User: The target is a DUF3316 domain-containing protein from Photobacterium.

Target sequence: MKKIFLATLIFLFSSSIFAQNIGNNSDRLGDKQLKTAVMQDKSAAVVAGNNIRDNLDTLNSLELSKKLNIWRNTYNSTKLKNTSMTIDELYAQNGTVSYQAIVNVRYQYTVRESNK

Starting nanobody: EVQLLESGGGEVQPGGSLRLSCAASGFTISKAYMSWYRQAPGKQREWVSTIDRYGDPYYAESVKGRFTISRDNAKNTLYLQMSSLRAEDTAVYYCAKEKDPGFNINPATNSYWGQGTLVTVKP

Modelled complex:
């Protein structure tokens, strides 16, 4: 058994839209998923997911932009709106079960009015 | 520099109790996710318990109800109270400071570790 919780924090970015148009050229809404490593213990996955959420809560706007890979924002405009968490159960062919926490991040930022 | 020093291991009979201690230096324990892990001979290291920044504890299913994680913020020390010990609890126990998750965390250095303390539960 590997201690995946300790060895791997693989970020799989799954994003349908980096920015959501809401009818305002300056404001964008976005969603991003941050995933923990696959873990054998469900509570370990919960702890790892909560650690991601706690880290996001400590970030200033610039740090948040870097963490969320936001490049089009105006200075200091990125704001965390909320996070939520789900736990995926992963069933292997051999019958073993493992767990991965998915942190859903909702955020807001602004872009230049030049319609880029 | 982050340093972690475990103590309190030893030999016990089945059903017995031990309290492990982990003295931390170079950081404030109450601002970190602190964990215990264990490694039995010939097996991979496994997660045992974590206490988060808010003091909320989390446990692996195999130890839930028998082990209690706690900390003393004034002494900057993490504890693991182990009771109802079984032969399968025999392992080297490691204290860990979990690194903050982030996009740039190197997986090879995802936690800071102590040197470990041996717990032996006699047959």
């Amino acid at each position: 058994m590997k201690k995946i919780f300790l060895a791997t924090l693989i970020f799989l970015f799954s994003s349908s839209i980096f920015a959501q148009n809401i009818g305002n050229n300056s404001d964008r809404l976005g969603d991003k998923q941050l995933k923990t490593a696959v873990m054998q213990d469900k509570s370990a996955a919960v702890v790892a997911g909560n650690n991601i959420r706690d880290n996001l809560d400590t970030l200033n706007s610039l740090e948040l932009s870097k963490k969320l890979n936001i490049w089009r924002n105006t200075y200091n405009s990125t704001k965390l709106k909320n996070t939520s968490m789900t736990i995926d159960e992963l069933y292997a062919q051999n019958g073993t079960v493992s767990y991965q926490a998915i942190v859903n991040v909702r955020y807001q930022y602004t872009v230049r009015e030049s319609n880029k | 520099e982050v340093q972690l020093l475990e103590s309190g291991g030893g030999e016990v009979q089945p059903g017995g109790s031990l309290r492990l201690s982990c003295a931390a230096s170079g950081f404030t324990i109450s601002k970190a996710y602190m964990s215990w892990y264990r490694q039995a001979p010939g097996k991979q290291r496994e997660w045992v318990s974590t206490i988060d920044r808010y003091g909320d504890p989390y446990y692996a299913e195999s130890v839930k109800g028998r082990f209690t994680i706690s900390r003393d913020n004034a002494k900057n020390t993490l504890y693991l109270q182990m009771s109802s010990l079984r032969a399968e609890d025999t392992a080297v126990y490691y204290c860990a400071k979990e690194k903050d998750p982030g996009f740039n965390i190197n997986p090879a250095t995802n936690s800071y570790w102590g040197q470990g303390t041996l717990v032996t539960v006699k047959p």

None of these binders has been made or tested; all structures and binding effects are predictions.

What happens with Y33A in the binder's CDR1 and S111D in its CDR3?

Advisor: This variant scores below the starting design. It loses an aromatic ring at 33 and gains a negative charge at 111. Neither design has a reliable placement on the target, so contacts cannot explain the drop.

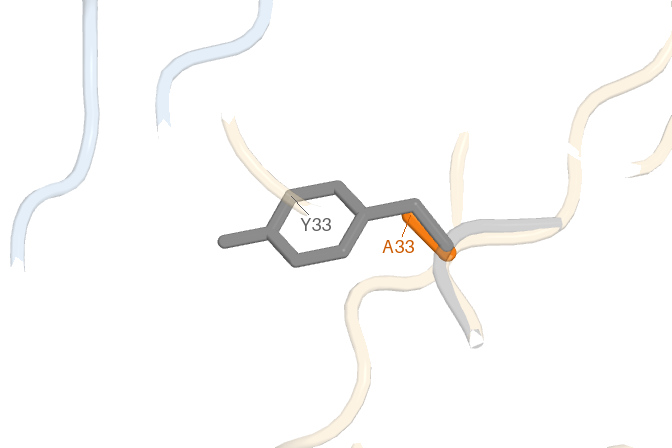
Y33A, with the old binder laid onto the new pose and no target residue close enough to draw; close-ups show the old side chain gray, the new one orange and target residues blue. Here and below, any dashes link polar atoms that lie close in one sampled model; the text follows the consensus of the predictions, so the two can differ.

User: What about Y33H together with P107L in CDR3?

Advisor: The pair ranks lower than the start. Histidine keeps a smaller ring at 33, while leucine removes proline's backbone restraint at 107. The binding pose is uncertain, and the two effects cannot be separated.

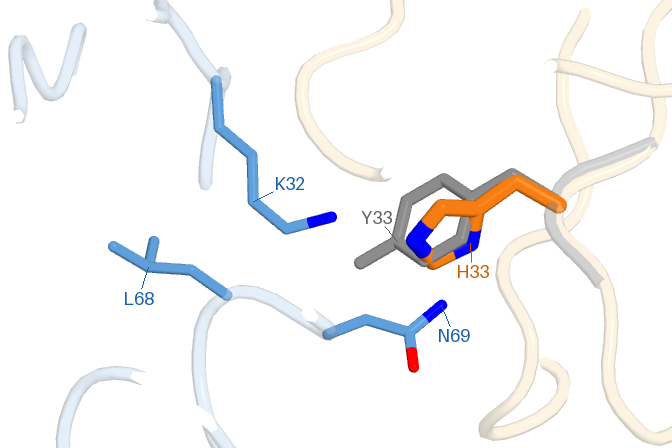
Y33H with target K32, L68 and N69, the old binder overlaid on the new pose.

User: And Y33R alone?

Advisor: It also scores below the start. A flexible, positively charged side chain replaces the flat tyrosine ring, but there are no dependable contacts to show which difference matters.

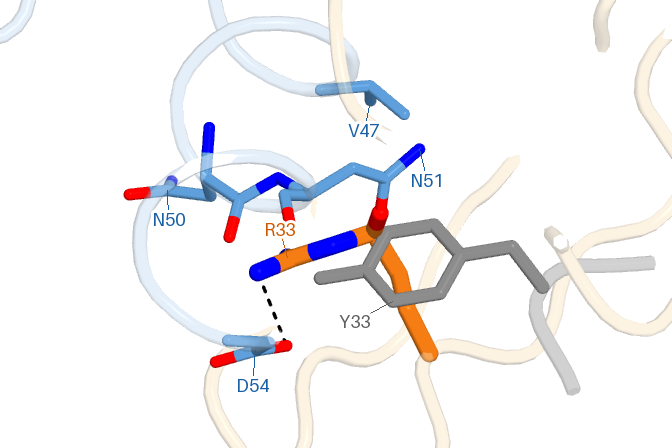
Y33R with target V47, N50, N51 and D54.

User: How does Y58L in CDR2 fare?

Advisor: Y58L ranks lower than the start. Leucine is hydrophobic but lacks tyrosine's broad face and hydroxyl. Either might be useful here, though the pose is too uncertain to say.

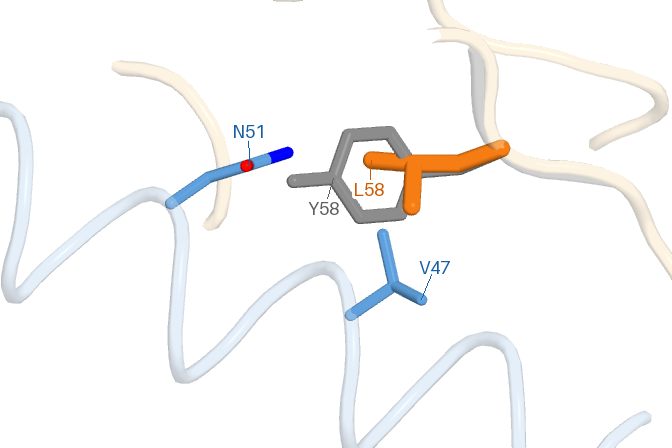
Y58L with target V47 and N51, the old binder overlaid on the new pose.

User: Suppose CDR3 takes both P101T and N110Y?

Advisor: That variant scores below the start. Threonine allows more backbone movement at 101, and tyrosine adds bulk at 110. Without a settled pose, I cannot assign the loss to either.

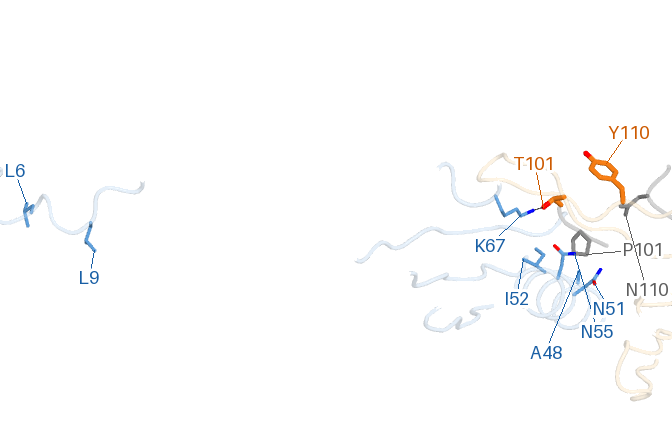
P101T and N110Y with target L6, L9, A48, N51, I52, N55 and K67.

User: What does P107L do by itself?

Advisor: It ranks lower than the start, so it is unfavorable even with binder Y33 intact. Proline may help shape CDR3, an inference from chemistry alone since the contacts are unresolved.

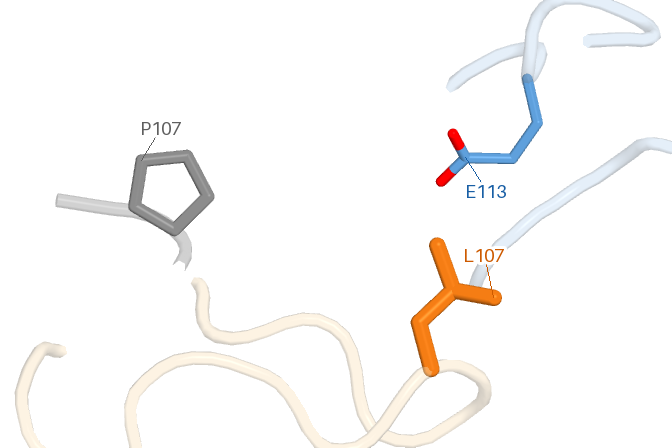
P107L with target E113, the old binder overlaid on the new pose.

User: How about T50S in CDR2?

Advisor: Serine scores below the original threonine. The substitution keeps the hydroxyl and removes just a methyl group. That could cost some packing, but neither model is reliable enough to locate it.

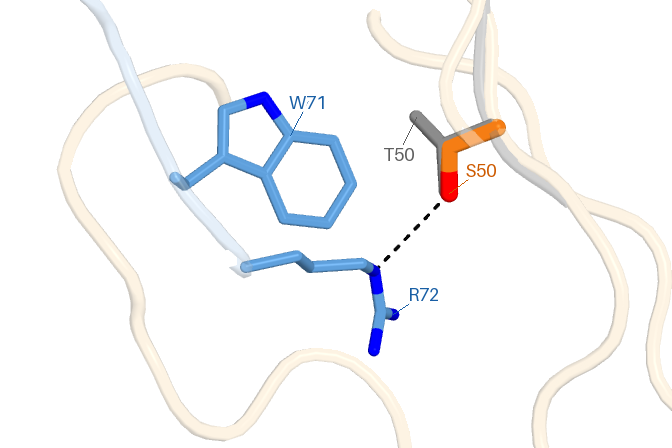
T50S with target W71 and R72, the old binder overlaid on the new pose.

User: What comes of D100G with F103G in CDR3?

Advisor: Together they rank lower than the start. An acid and an aromatic ring disappear, and two glycines probably loosen the loop. Where this variant sits on the target is unclear.

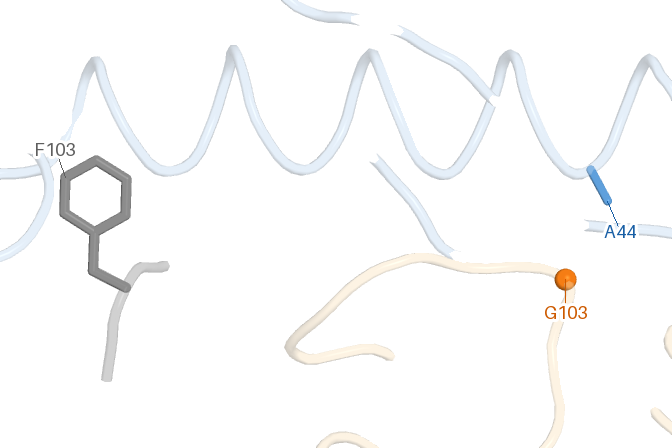
F103G with target A44, the old binder overlaid on the new pose.

User: And Y54I with Y58R in CDR2?

Advisor: This combination scores below the start. One tyrosine becomes a branched hydrophobic residue and the other a positively charged one. No trustworthy pose emerges to distinguish their effects.

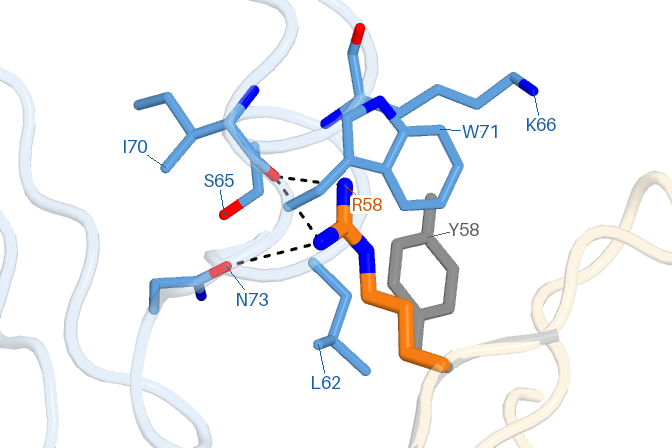
Y58R with target L62, S65, K66, I70, W71 and N73, the old binder overlaid on the new pose.

User: What is the effect of E98P in CDR3?

Advisor: The variant ranks lower than the start. Proline removes a negative charge and restricts the backbone near the base of the loop. The uncertain placement leaves the cause open.

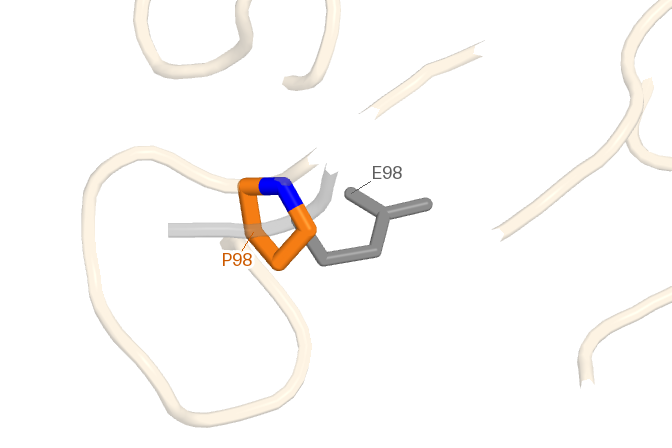
E98P, with the old binder overlaid on the new pose and no target residue near enough to draw.

User: What if T50Q is paired with G102P in CDR3?

Advisor: The result scores below the start. Glutamine lengthens the polar side chain at 50, while proline stiffens a flexible point in the loop. Either could be responsible, and no firm contacts settle it.

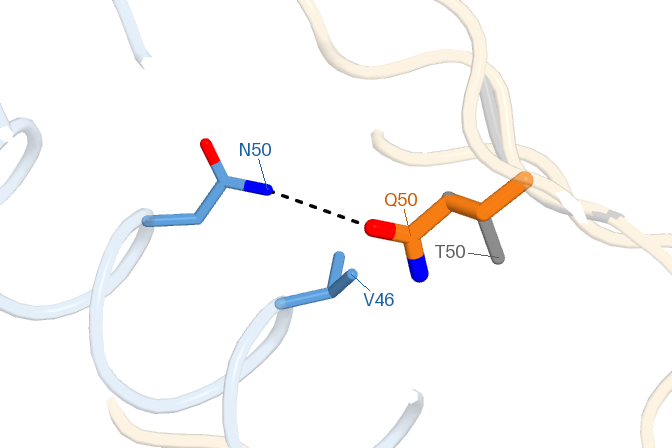
T50Q with target V46 and N50, the old binder overlaid on the new pose.

User: How does Y33L compare?

Advisor: It ranks lower than the start. The pose is again unresolved, but the result suggests that hydrophobic character alone does not replace tyrosine here.

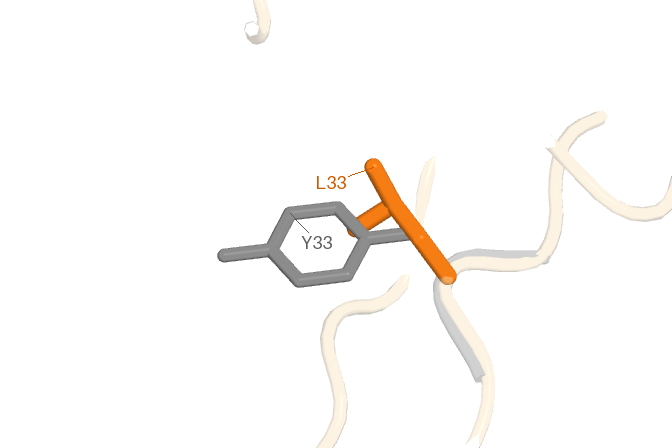
Y33L, with the old binder overlaid on the new pose and no target residue within drawing range.

User: And D100G on its own?

Advisor: D100G scores below the start, even with binder F103 retained. Losing the carboxylate or freeing the backbone may be the cost; the models offer no reliable contact to account for it.

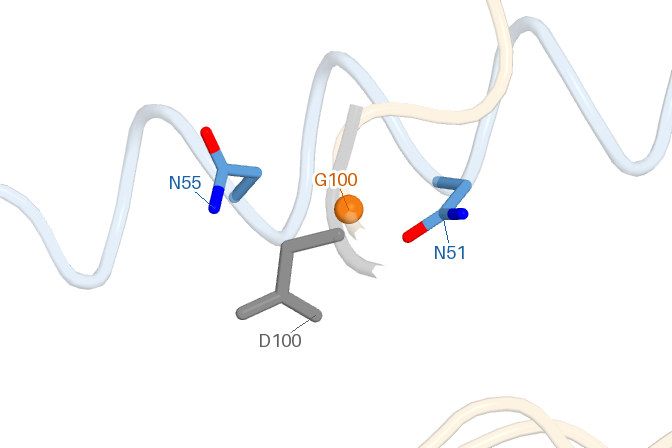
D100G with target N51 and N55.

User: Where does Y33N land?

Advisor: It ranks lower, so the starting sequence remains the working design. Asparagine can form hydrogen bonds but has neither tyrosine's reach nor its ring. Its contacts cannot be assigned with confidence.

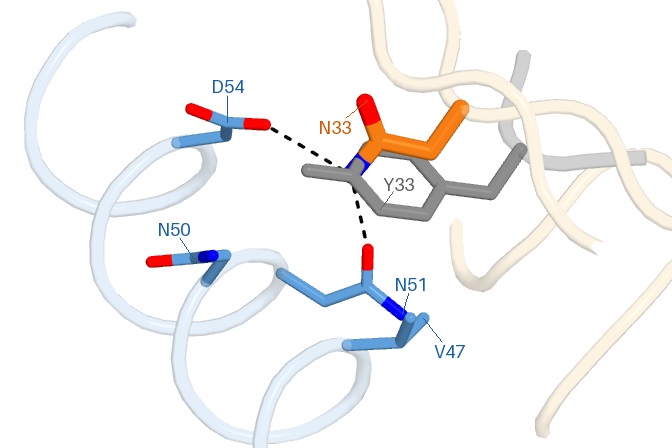
Y33N with target V47, N50, N51 and D54.

User: What happens with Y54R in CDR2?

Advisor: This variant scores far above the start and becomes the working design. With tyrosine there was no dependable pose; now binder R54 forms a salt bridge with D54 on a target helix. Arginine's long, positively charged side chain suits that acid, and the pairing plausibly helps fix the binder in one orientation.

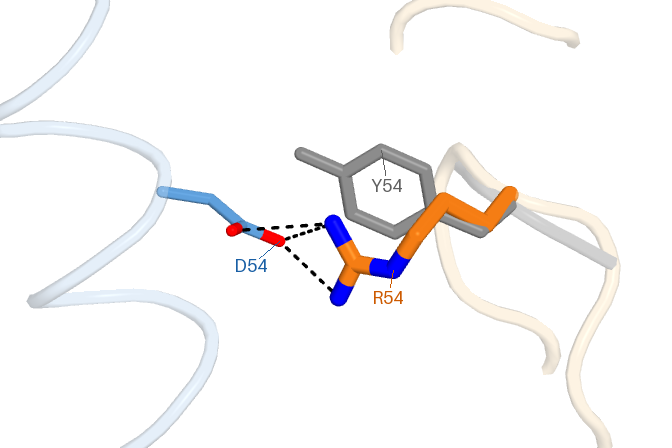
Binder Y54R with target D54.

User: With Y54R carried forward, what does Y33G do?

Advisor: It ranks far lower than the working design. There, binder Y33 rests against target V47, N51 and D54, and hydrogen bonds to target D54 and the backbone of N50. Glycine has no side chain to do either job, and the variant loses its well-defined pose. This suggests that Y33 anchors the binder on the helix.

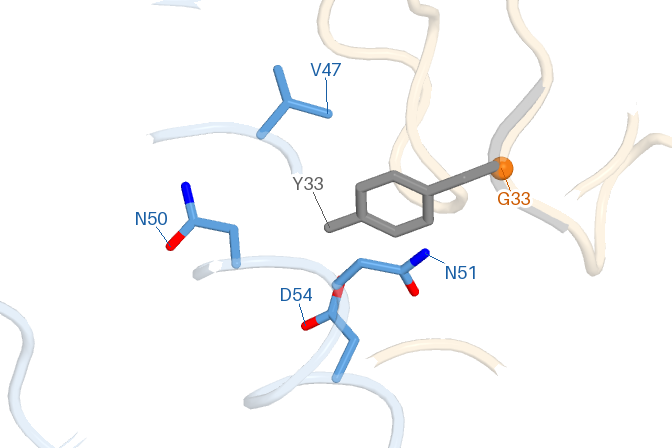
Y33G with target V47, N50, N51 and D54, the variant overlaid on the earlier design's pose.

User: And Y33Q in the same background?

Advisor: Glutamine scores far below the working design, so Y33 stays. Binder Q33 still lies against target N51, but loses tyrosine's packing with target V47 and D54 and its hydrogen bonds to N50 and D54. Binder E98 gains a hydrogen bond to target N51, apparently too little to compensate. The position seems to need a broad ring and a hydroxyl together.

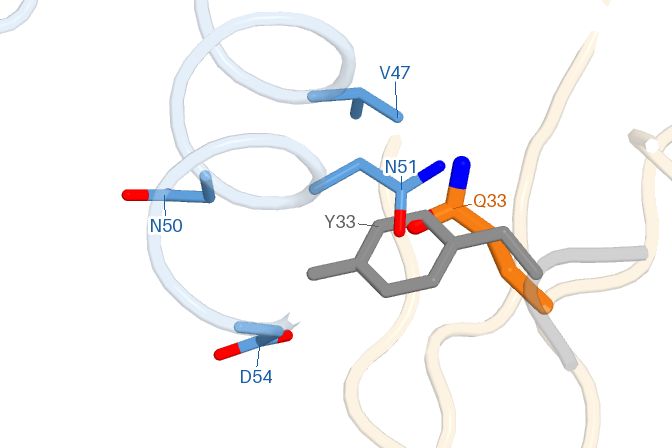
Y33Q with target V47, N50, N51 and D54.

User: What about E98P together with I105F in CDR3?

Advisor: The pair ranks far higher than the working design, and both substitutions are carried forward. Binder position 98 only grazes target N51, as either glutamate or proline. Binder I105 had no consistent contact, whereas F105 nestles against target A48, N51 and I52 on the helix, and its backbone hydrogen bonds to the backbones of target K35 and A37.

Its neighbors engage too. Binder F103 gains a backbone hydrogen bond with K35 in the target's strand, binder N106 meets target A37, and binder P107 meets target A48. The phenyl ring may seat the loop so that its backbone can pair with the strand. Still, I105F never appears alone, and although E98P was unfavorable in the starting sequence, it could help shape the loop here.

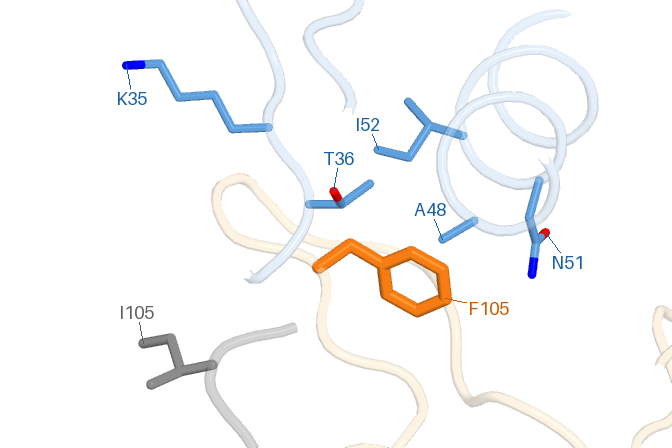
I105F with target K35, T36, A48, N51 and I52, the old binder overlaid on the new pose.

User: From there, how do R54Y and F105S fare together?

Advisor: They score far below the working design, and neither is kept. Binder Y54 touches target D54 but cannot form arginine's salt bridge. Binder S105 keeps the backbone hydrogen bond with target A37, while losing the one with K35 and the packing against A48, N51 and I52.

Other losses follow: binder Y33 no longer bonds to the backbone of target N50, binder F103 loses its backbone bond with target K35, and binder P107 leaves target A48. Both the helix and strand contacts appear to suffer, though each substitution's share is unknown.

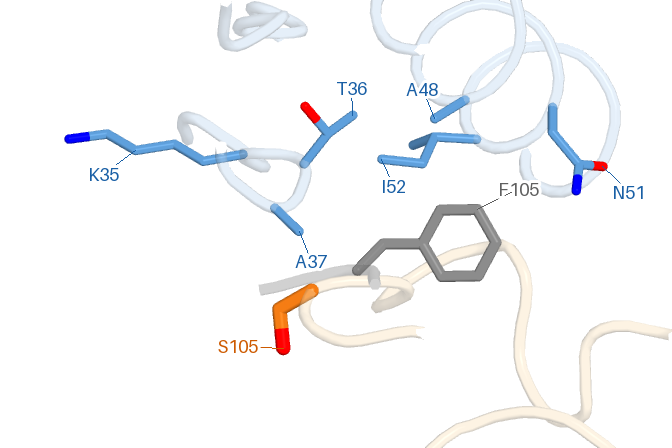
F105S with target K35, T36, A37, A48, N51 and I52.

User: Which design is best overall?

Advisor: The one carrying Y54R, E98P and I105F. It ranks far higher than the start, and its interface is predicted with confidence.

Final sequence: EVQLLESGGGEVQPGGSLRLSCAASGFTISKAYMSWYRQAPGKQREWVSTIDRRGDPYYAESVKGRFTISRDNAKNTLYLQMSSLRAEDTAVYYCAKPKDPGFNFNPATNSYWGQGTLVTVKP

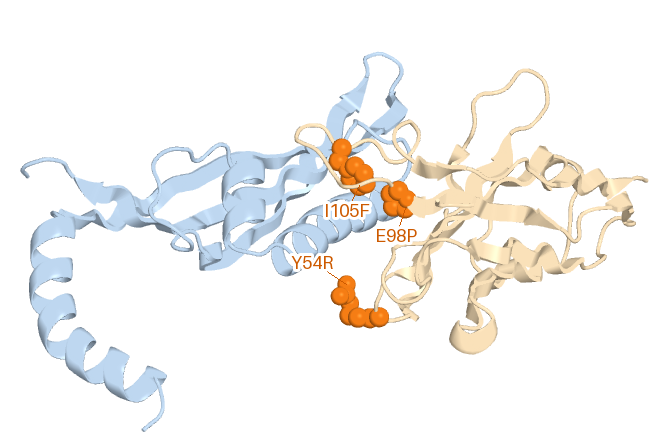
The whole final complex, with the target pale blue, the binder pale orange and the side chains that differ from the start as orange spheres.

User: What does this target want from a binder?

Advisor: The predictions favor a binder that covers the target's helical face from S43 to N55 while pairing its CDR3 backbone with target K35 and A37. On the helix, they favor arginine at binder 54 for the salt bridge to target D54, and tyrosine at binder 33 for both packing and hydrogen bonds. In CDR3, they favor phenylalanine at 105, accompanied by proline at 98, lying against target A48, N51 and I52.

Several retained residues support this modelled interface. Binder T50 and Y58 cover target V47, binder P107 meets target M39 and A48, and a single substitution at each ranks lower in the starting background. Binder P101 sits against target N51, I52 and N55, and binder F103 against target K32 and L34, though these two change only in paired variants. Binder W47, R53 and E61 also make contact, but their preferences are unexplored.

The predictions argue against replacing binder Y33, whether with a small, aliphatic, amide or positively charged residue, against glycine at 100 or leucine at 107, and against giving up the positive charge at 54 together with the aromatic ring at 105.